The target was a thioredoxin domain-containing protein.

Target sequence: MSDDDEGREFGEAEPGTGRGLGEAELGGGRRPGEAEPGTGRRLGEAELGTALGRRATLVQFSSAFCQPCRATRRTLAEVAAMVDGVAHVEIDAEERLALVRELRIERTPTVLVLDAGGAVVRRAEGQPRRADVIAALGQAV

Starting minibinder sequence: SKKEIKNVLWNLVFLARNYFGDYGIYMEVKKDIIEIYRAIDDKEKFLRLLDKLAKRFPKFYKRYRKQFDRLRELAN

Predicted starting complex, target first:
């Protein structure tokens, strides 16, 4: 048996903040969309397909069958528009499955908040509340 | 390779999580995918279980046929 065949193999992470593709929402009772501390992983134009925001970037992973993705898109666009230098970038998760896997994104929508240098400072799986997006953005600017 | 197979199976779990609105159905699909992975060293069982998954969830299979085709290719 290789080290990849344990019952939690799809979620077994290297030391780090990744979550498995297990029972989803492994955040110990976190509601969908509640922000988590980020990994500090740095993302740039290669990952995003566009330039970072000058002060911060709100990254949304979306998919075709994701009803809360529309509401999330609206929320992020509105929050980004309130603050100069904040970009909103939407990634089609089905077109970027390798990136989704590397970032251990388990559901859509997933929102990452990046600082000016592209470091992930906050992460939320599921539809975030507007107030939580604003608070997370305050951690990045 | 087995790493590639694992990656495509991970893709299917992610896609299922977002495709099925019912969490119970998603969990059934995930369980089936884990069973397929556990058969990775038995090509006949692997392909049989993959076909079984496709037949149990035909709309999901039709939507993500490319992932299933890739698994069939990699199993050989």
């Amino acid at each position: 048996m290789s080290d990849d065949d344990e019952g939690r193999e799809f979620g077994e992470a290297e030391p780090g903040t990744g979550r498995g593709l297990g029972e989803a929402e492994l955040g110990g009772g976190r509601r969908p969309g509640e922000a988590e501390p980020g990994t500090g992983r740095r993302l740039g134009e290669a990952e995003l397909g566009t330039a970072l925001g000058r002060r911060a970037t709100l990254v949304q992973f979306s998919s075709a069958f994701c009803q809360p993705c529309r509401a999330t898109r609206r929320t992020l666009a509105e929050v980004a528009a309130m603050v100069d230098g904040v970009a909103h970038v939407e990634i089609d998760a089905e077109e970027r499955l390798a990136l989704v896997r590397e970032l251990r994104i388990e559901r859509t929508p997933t929102v990452l908040v990046l600082d000016a240098g592209g470091a992930v400072v906050r992460r939320a799986e599921g539809q975030p509340r507007r107030a939580d997006v604003i608070a997370a953005l305050g951690q990045a600017v | 390779s087995k790493k590639e197979i694992k990656n495509v199976l991970w893709n299917l779990v992610f896609l299922a999580r977002n495709y099925f609105g019912d969490y119970g159905i998603y969990m059934e699909v995930k369980k089936d995918i884990i069973e397929i992975y556990r058969a990775i060293d038995d090509k006949e069982k692997f392909l049989r279980l993959l076909d079984k998954l496709a037949k149990r969830f035909p709309k999901f299979y039709k939507r993500y046929r490319k992932q299933f085709d890739r698994l069939r290719e990699l199993a050989n």

All structures and outcomes described here were computed, and none was checked by experiment.

## Round 1: Phe14, Lys30, Ile33 and Ile34

The binder received methionine in place of Phe14, tyrosine in place of Lys30, valine in place of Ile33 and glutamate in place of Ile34. Phe14, on helix 1, had nestled among the target's Ala93, Leu97, Val100 and Ile105 through Thr108. On helix 2, Lys30 had grazed target Glu23, and both isoleucines target Phe10.

Predicted affinity was far lower, and no reliable binding pose emerged. Losing the well-surrounded aromatic ring was a plausible cause, though the four mutations could not be separated.

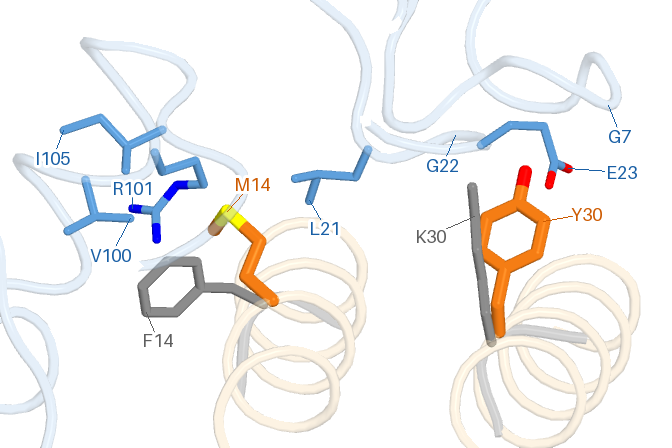
Methionine for Phe14 and tyrosine for Lys30 on the earlier pose, near target Val100, Ile105 and Glu23, with old side chains gray, new ones orange and target residues blue. These views use one predicted model apiece and draw its polar contacts as dashes; the text goes by what most predictions agree on, which may be fewer bonds.

## Round 2: Asn11

Arginine went in place of the binder's Asn11, which had rested against target Leu97 and hydrogen-bonded to Arg101.

The variant ranked far lower and had no dependable pose. A long, positive side chain beside Arg101 probably brought repulsion and crowding.

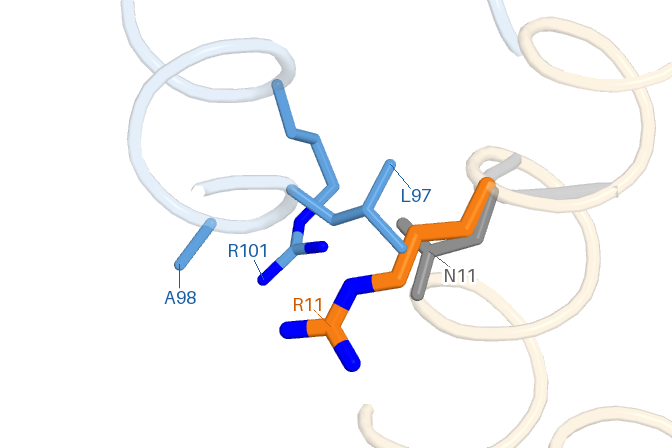
Arginine for Asn11 on the earlier pose, near target Leu97 and Arg101.

## Round 3: Met27

This round put arginine in place of Met27, a helix 2 residue without lasting target contact.

Predicted affinity was lower. The arginine found no partner either, but the binder shifted: its Val13 met target Phe10, and its Asn11 lost the hydrogen bond to Arg101. That loss may have mattered, though the shift was unexplained.

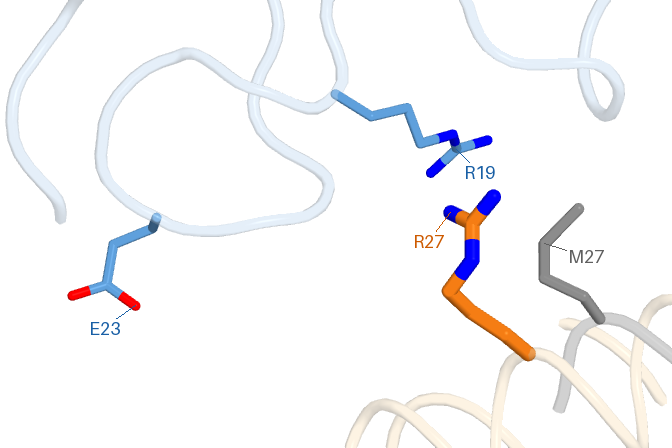
Arginine for Met27, with target Arg19 and Glu23.

## Round 4: Lys6

Proline was tried in place of Lys6, which had brushed target Glu9 and Phe10 from helix 1.

The design ranked far lower, without a credible pose. Proline cannot donate a backbone hydrogen bond and likely disturbed the binder's main contact helix.

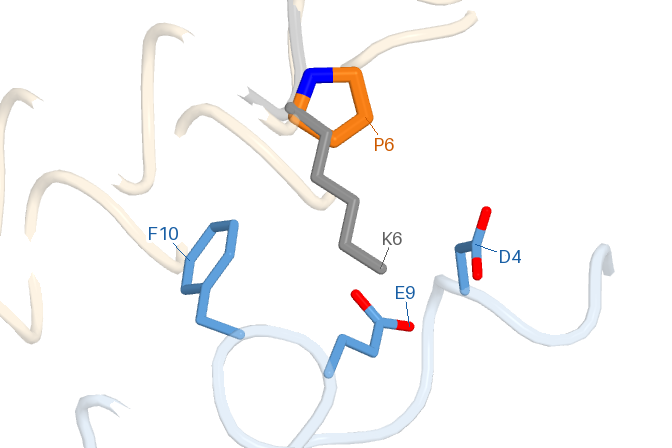
Proline for Lys6 on the earlier pose, near target Glu9 and Phe10.

## Round 5: Lys30

Threonine stood in place of the binder's Lys30, whose only contact was a glancing one with target Glu23.

Predicted affinity came out far lower, with the pose uncertain. So faint a contact hardly explained this, although threonine's branched side chain may have suited helix 2 poorly.

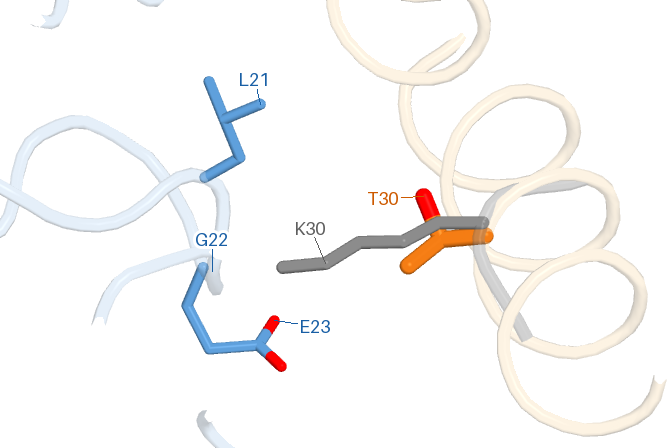
Threonine for Lys30 on the earlier pose, near target Leu21, Gly22 and Glu23.

## Round 6: Lys6, Asn7, Leu15 and Gln67

The mutations were leucine in place of Lys6, aspartate in place of Asn7, arginine in place of Leu15 and histidine in place of Gln67. On the target, Lys6 had skimmed Glu9 and Phe10, Asn7 had hydrogen-bonded to Arg101, Leu15 had lain against Glu94 and Leu97, and Gln67 had just reached Leu97.

Together they ranked far lower and gave no trustworthy pose. Forcing a charge against hydrophobic Leu97 was one possible cause, untested on its own.

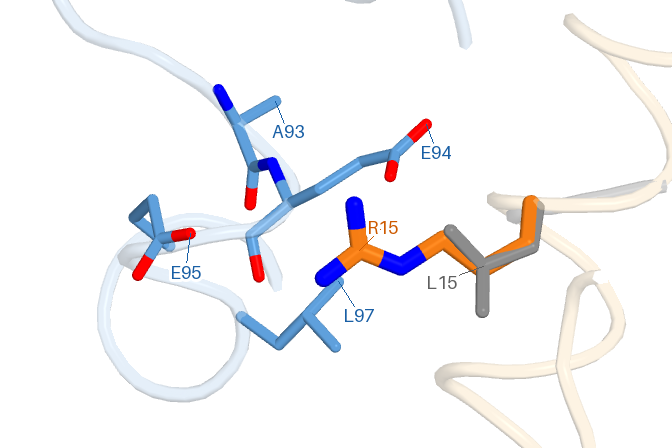
Arginine for Leu15 on the earlier pose, near target Glu94 and Leu97.

## Round 7: Gly21

Proline was put in place of Gly21, in the binder's loop after helix 1, which had no regular target contact.

Predicted affinity was much lower, and the pose was unresolved. The turn may have needed backbone angles that glycine allows and proline forbids.

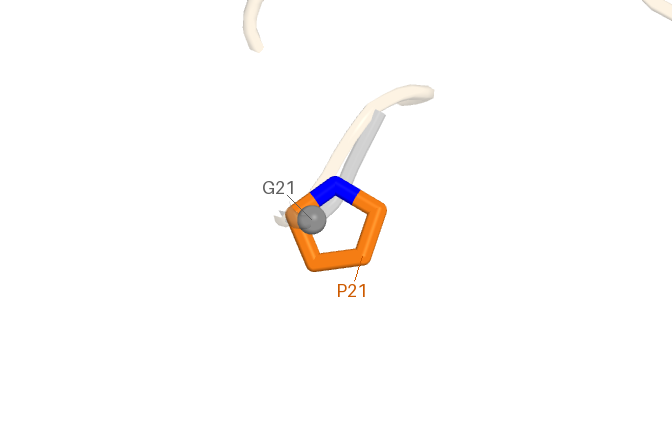
Proline for Gly21 on the earlier pose, with no target residue nearby.

## Round 8: Asn18, Ile25, Met27 and Val29

This variant carried glutamine in place of Asn18, glutamate in place of Ile25, arginine in place of Met27 and alanine in place of Val29. Only Asn18 had engaged the target, touching Thr108 and hydrogen-bonding to its side chain and backbone.

It ranked higher and became the current lead, with all four mutations carried forward. Gln18 kept both hydrogen bonds and now leaned on target Ser63 and Arg107, while the other three made no steady contact. Glutamine's longer reach may have helped, but no variant isolated it. Arg27, unfavorable alone, was tolerated in this company.

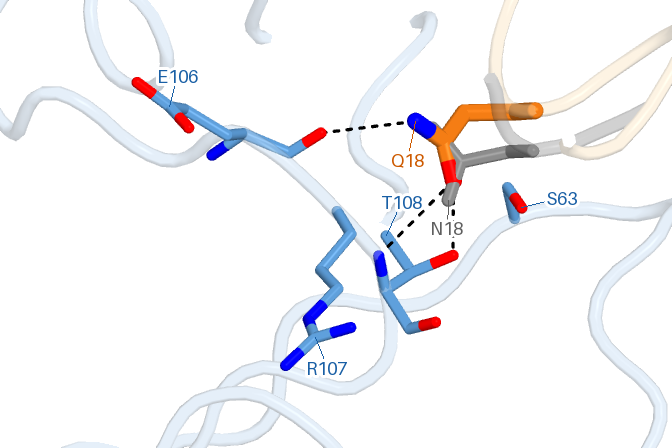
Glutamine for Asn18, with target Ser63, Arg107 and Thr108.

## Round 9: Lys45

Glutamate was introduced in place of Lys45, on helix 3 and away from the target.

Against the current lead, predicted affinity was far lower, with no convincing pose. The contacts offered no explanation.

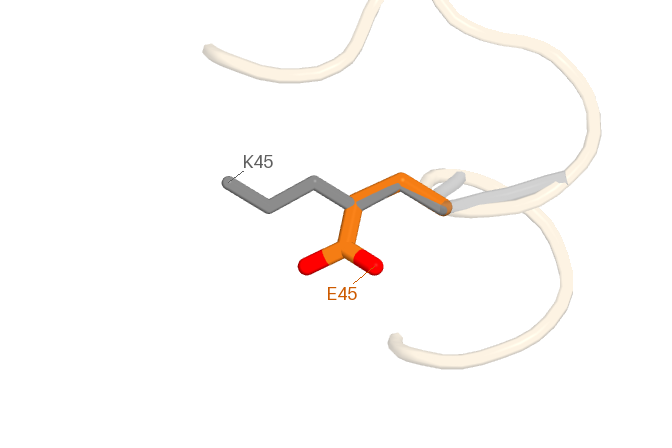
Glutamate for Lys45 on the earlier pose, with no target residue nearby.

## Round 10: Ile34

Valine went in place of Ile34, which had no persistent target contact in the current lead.

Predicted affinity was higher, making this the current lead. Val34 only grazed target Gly11, but the binder's Asp22 gained a salt bridge to target Arg107. The benefit was probably indirect, perhaps through subtly altered helix packing.

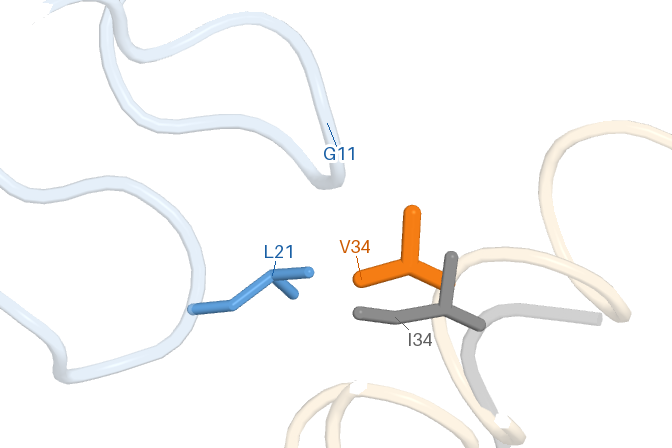
Valine for Ile34, with target Gly11 and Leu21.

## Round 11: Asn11

Aspartate was tried in place of the binder's Asn11, which still touched target Leu97 and hydrogen-bonded to Arg101.

The variant ranked higher and took over as the current lead. Asp11 kept the Leu97 contact and formed a salt bridge with Arg101. Adding negative charge at nearly the same size likely explained the gain, consistent with arginine's poor showing here.

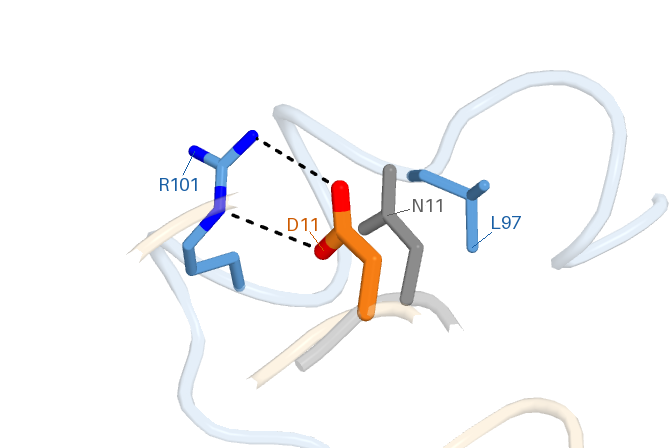
Aspartate for Asn11, with target Leu97 and Arg101.

## Round 12: Trp10, Leu15, Lys30 and Tyr37

The binder took aspartate in place of Trp10, tyrosine in place of both Leu15 and Lys30, and histidine in place of Tyr37. On the target, Trp10 had covered Phe10, Arg101 and Arg104, Leu15 had met Glu94 and Leu97, and Tyr37 had touched Phe10. Lys30 had no steady partner.

Predicted affinity was far lower, and no pose could be trusted. Stripping aromatic surface from around Phe10 may have contributed, though any of the mutations could have been responsible.

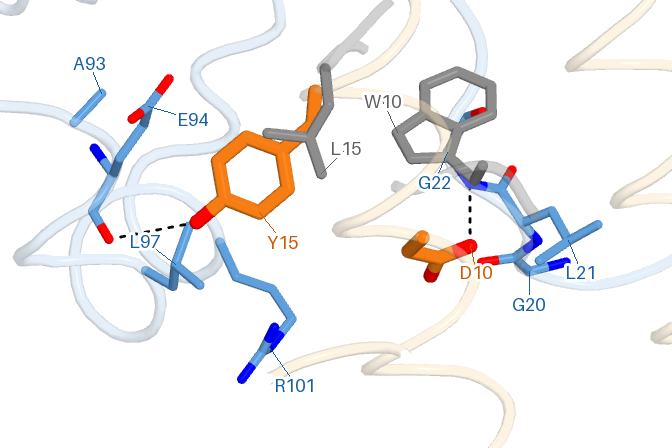
Aspartate for Trp10 and tyrosine for Leu15, near target Glu94, Leu97 and Arg101.

## Round 13: Lys45

Glutamate again went in place of the binder's Lys45, still clear of the target.

This time the design ranked about level with the current lead, which was retained. The pose shifted, but Glu45 found no partner. The contrast with round 9 suggested dependence on the surrounding sequence, or noise in the predictions.

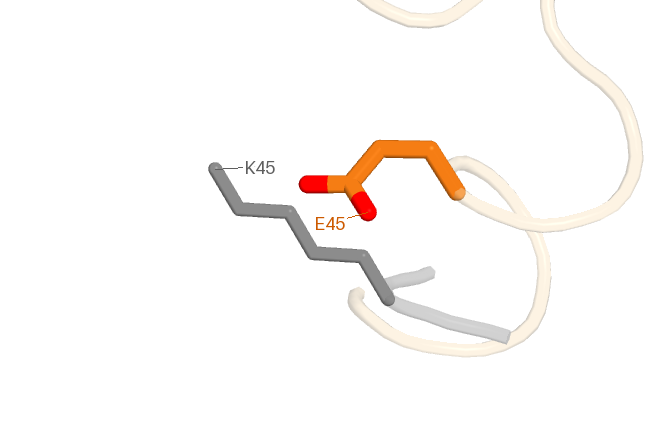
Glutamate for Lys45, with no target residue nearby.

## Round 14: Asp11, Phe14, Asp22 and Arg27

This round combined alanine in place of Asp11, tyrosine in place of Phe14, proline in place of Asp22 and methionine in place of Arg27. The aspartates had formed salt bridges with target Arg101 and Arg107 respectively, Phe14 had filled the hollow around Leu97, Val100 and Ile105, and Arg27 had no stable contact.

The combination ranked far lower, lacking a reliable pose. Removing both salt bridges and adding a hydroxyl to a largely hydrophobic site could each have hurt.

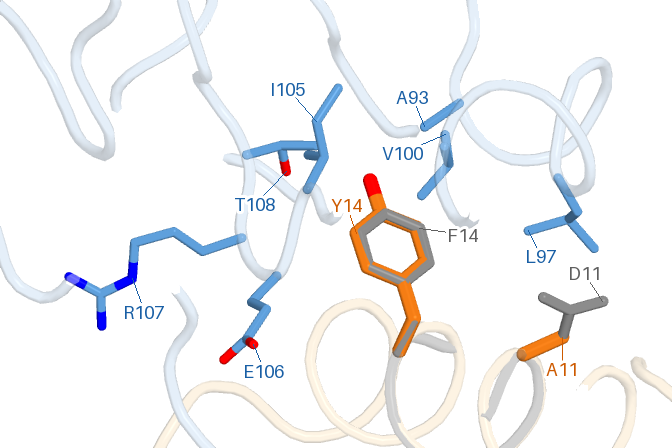
Tyrosine for Phe14 and alanine for Asp11 on the earlier pose, near target Leu97, Val100 and Ile105.

## Round 15: Leu9, Arg27, Arg38 and Tyr64

Phenylalanine went in place of Leu9, Arg27 and Tyr64, and glutamate in place of Arg38. Leu9 had touched target Phe10, and Tyr64, on helix 4, had hydrogen-bonded to Glu94. Neither arginine had a steady partner.

Predicted affinity was essentially unchanged, so the current lead stood. In a shifted pose, Phe9 kept the Phe10 contact, Phe64 traded Glu94 for target Phe65, and Asp11 nestled against Arg101. Leu15 lost Glu94, and Gln18 lost Ser63. Gains and losses may have cancelled.

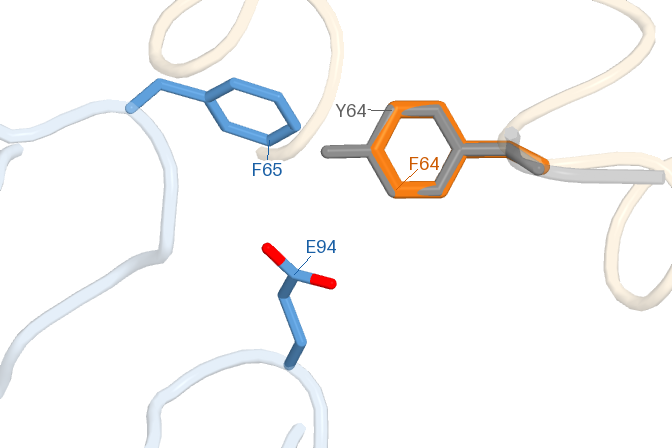
Phenylalanine for Tyr64, with the old binder laid onto the new pose, near target Phe65 and Glu94.

## Round 16: Lys6, Asn7, Lys30 and Tyr37

The mutations were arginine in place of Lys6, aspartate in place of Asn7, glutamate in place of Lys30 and phenylalanine in place of Tyr37. Lys6 had brushed target Phe10, Tyr37 had rested on it, Asn7 had touched Arg101, and Lys30 had no regular contact.

The variant ranked about the same and was not kept. As the pose moved, Asp7 formed a salt bridge with Arg101, Glu30 hydrogen-bonded to the backbone of target Leu21 and Gly22, and Arg6 and Phe37 met target Leu26. Val34 reached Leu21, and Arg38 paired with target Glu25. These contacts brought no net gain, perhaps because the glycine-rich target segment around Leu21 is flexible.

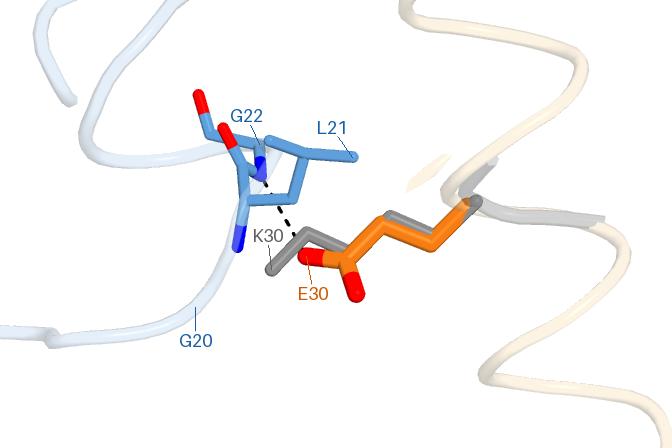
Glutamate for Lys30, with the old binder laid onto the new pose, near target Gly20, Leu21 and Gly22.

## What the predictions favored

The best design was the lead from round 11, carrying Asp11, Gln18, Glu25, Arg27, Ala29 and Val34. It ranked far higher than the start, and its interface was predicted with confidence.

Final sequence: SKKEIKNVLWDLVFLARQYFGDYGEYREAKKDIVEIYRAIDDKEKFLRLLDKLAKRFPKFYKRYRKQFDRLRELAN

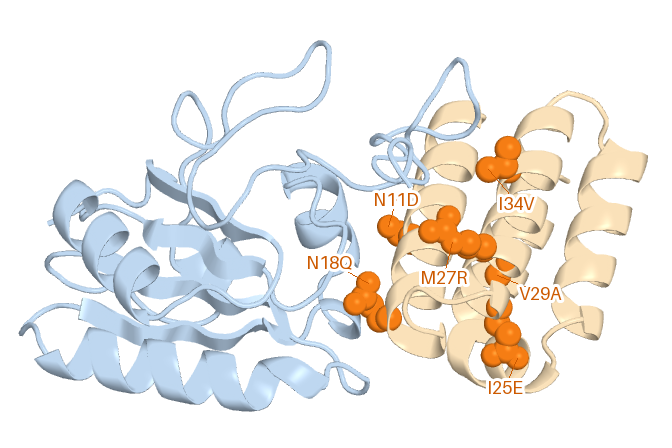
The final complex, with the target pale blue, the binder pale orange and side chains that differ from the start as orange spheres.

The predictions favored a binder whose helix 1 carried most of the interface. Phe14 and Leu15 supplied hydrophobic bulk around target Leu97, while Leu9, Trp10, Val13, Ile33 and Tyr37 gathered around target Phe10, although none was mutated alone. The target's arginines suited short acidic partners: Asp11 for Arg101, the clearest single lesson, and Asp22 for Arg107. An amide at binder position 18 hydrogen-bonded to target Thr108, and the binder's Tyr19, Arg63 and Tyr64 met target Phe65 and Glu94.

The predictions argued against positive charge at binder position 11, proline at 6 or 21 and threonine at 30, and, less conclusively, against replacing Trp10, Phe14 or Leu15.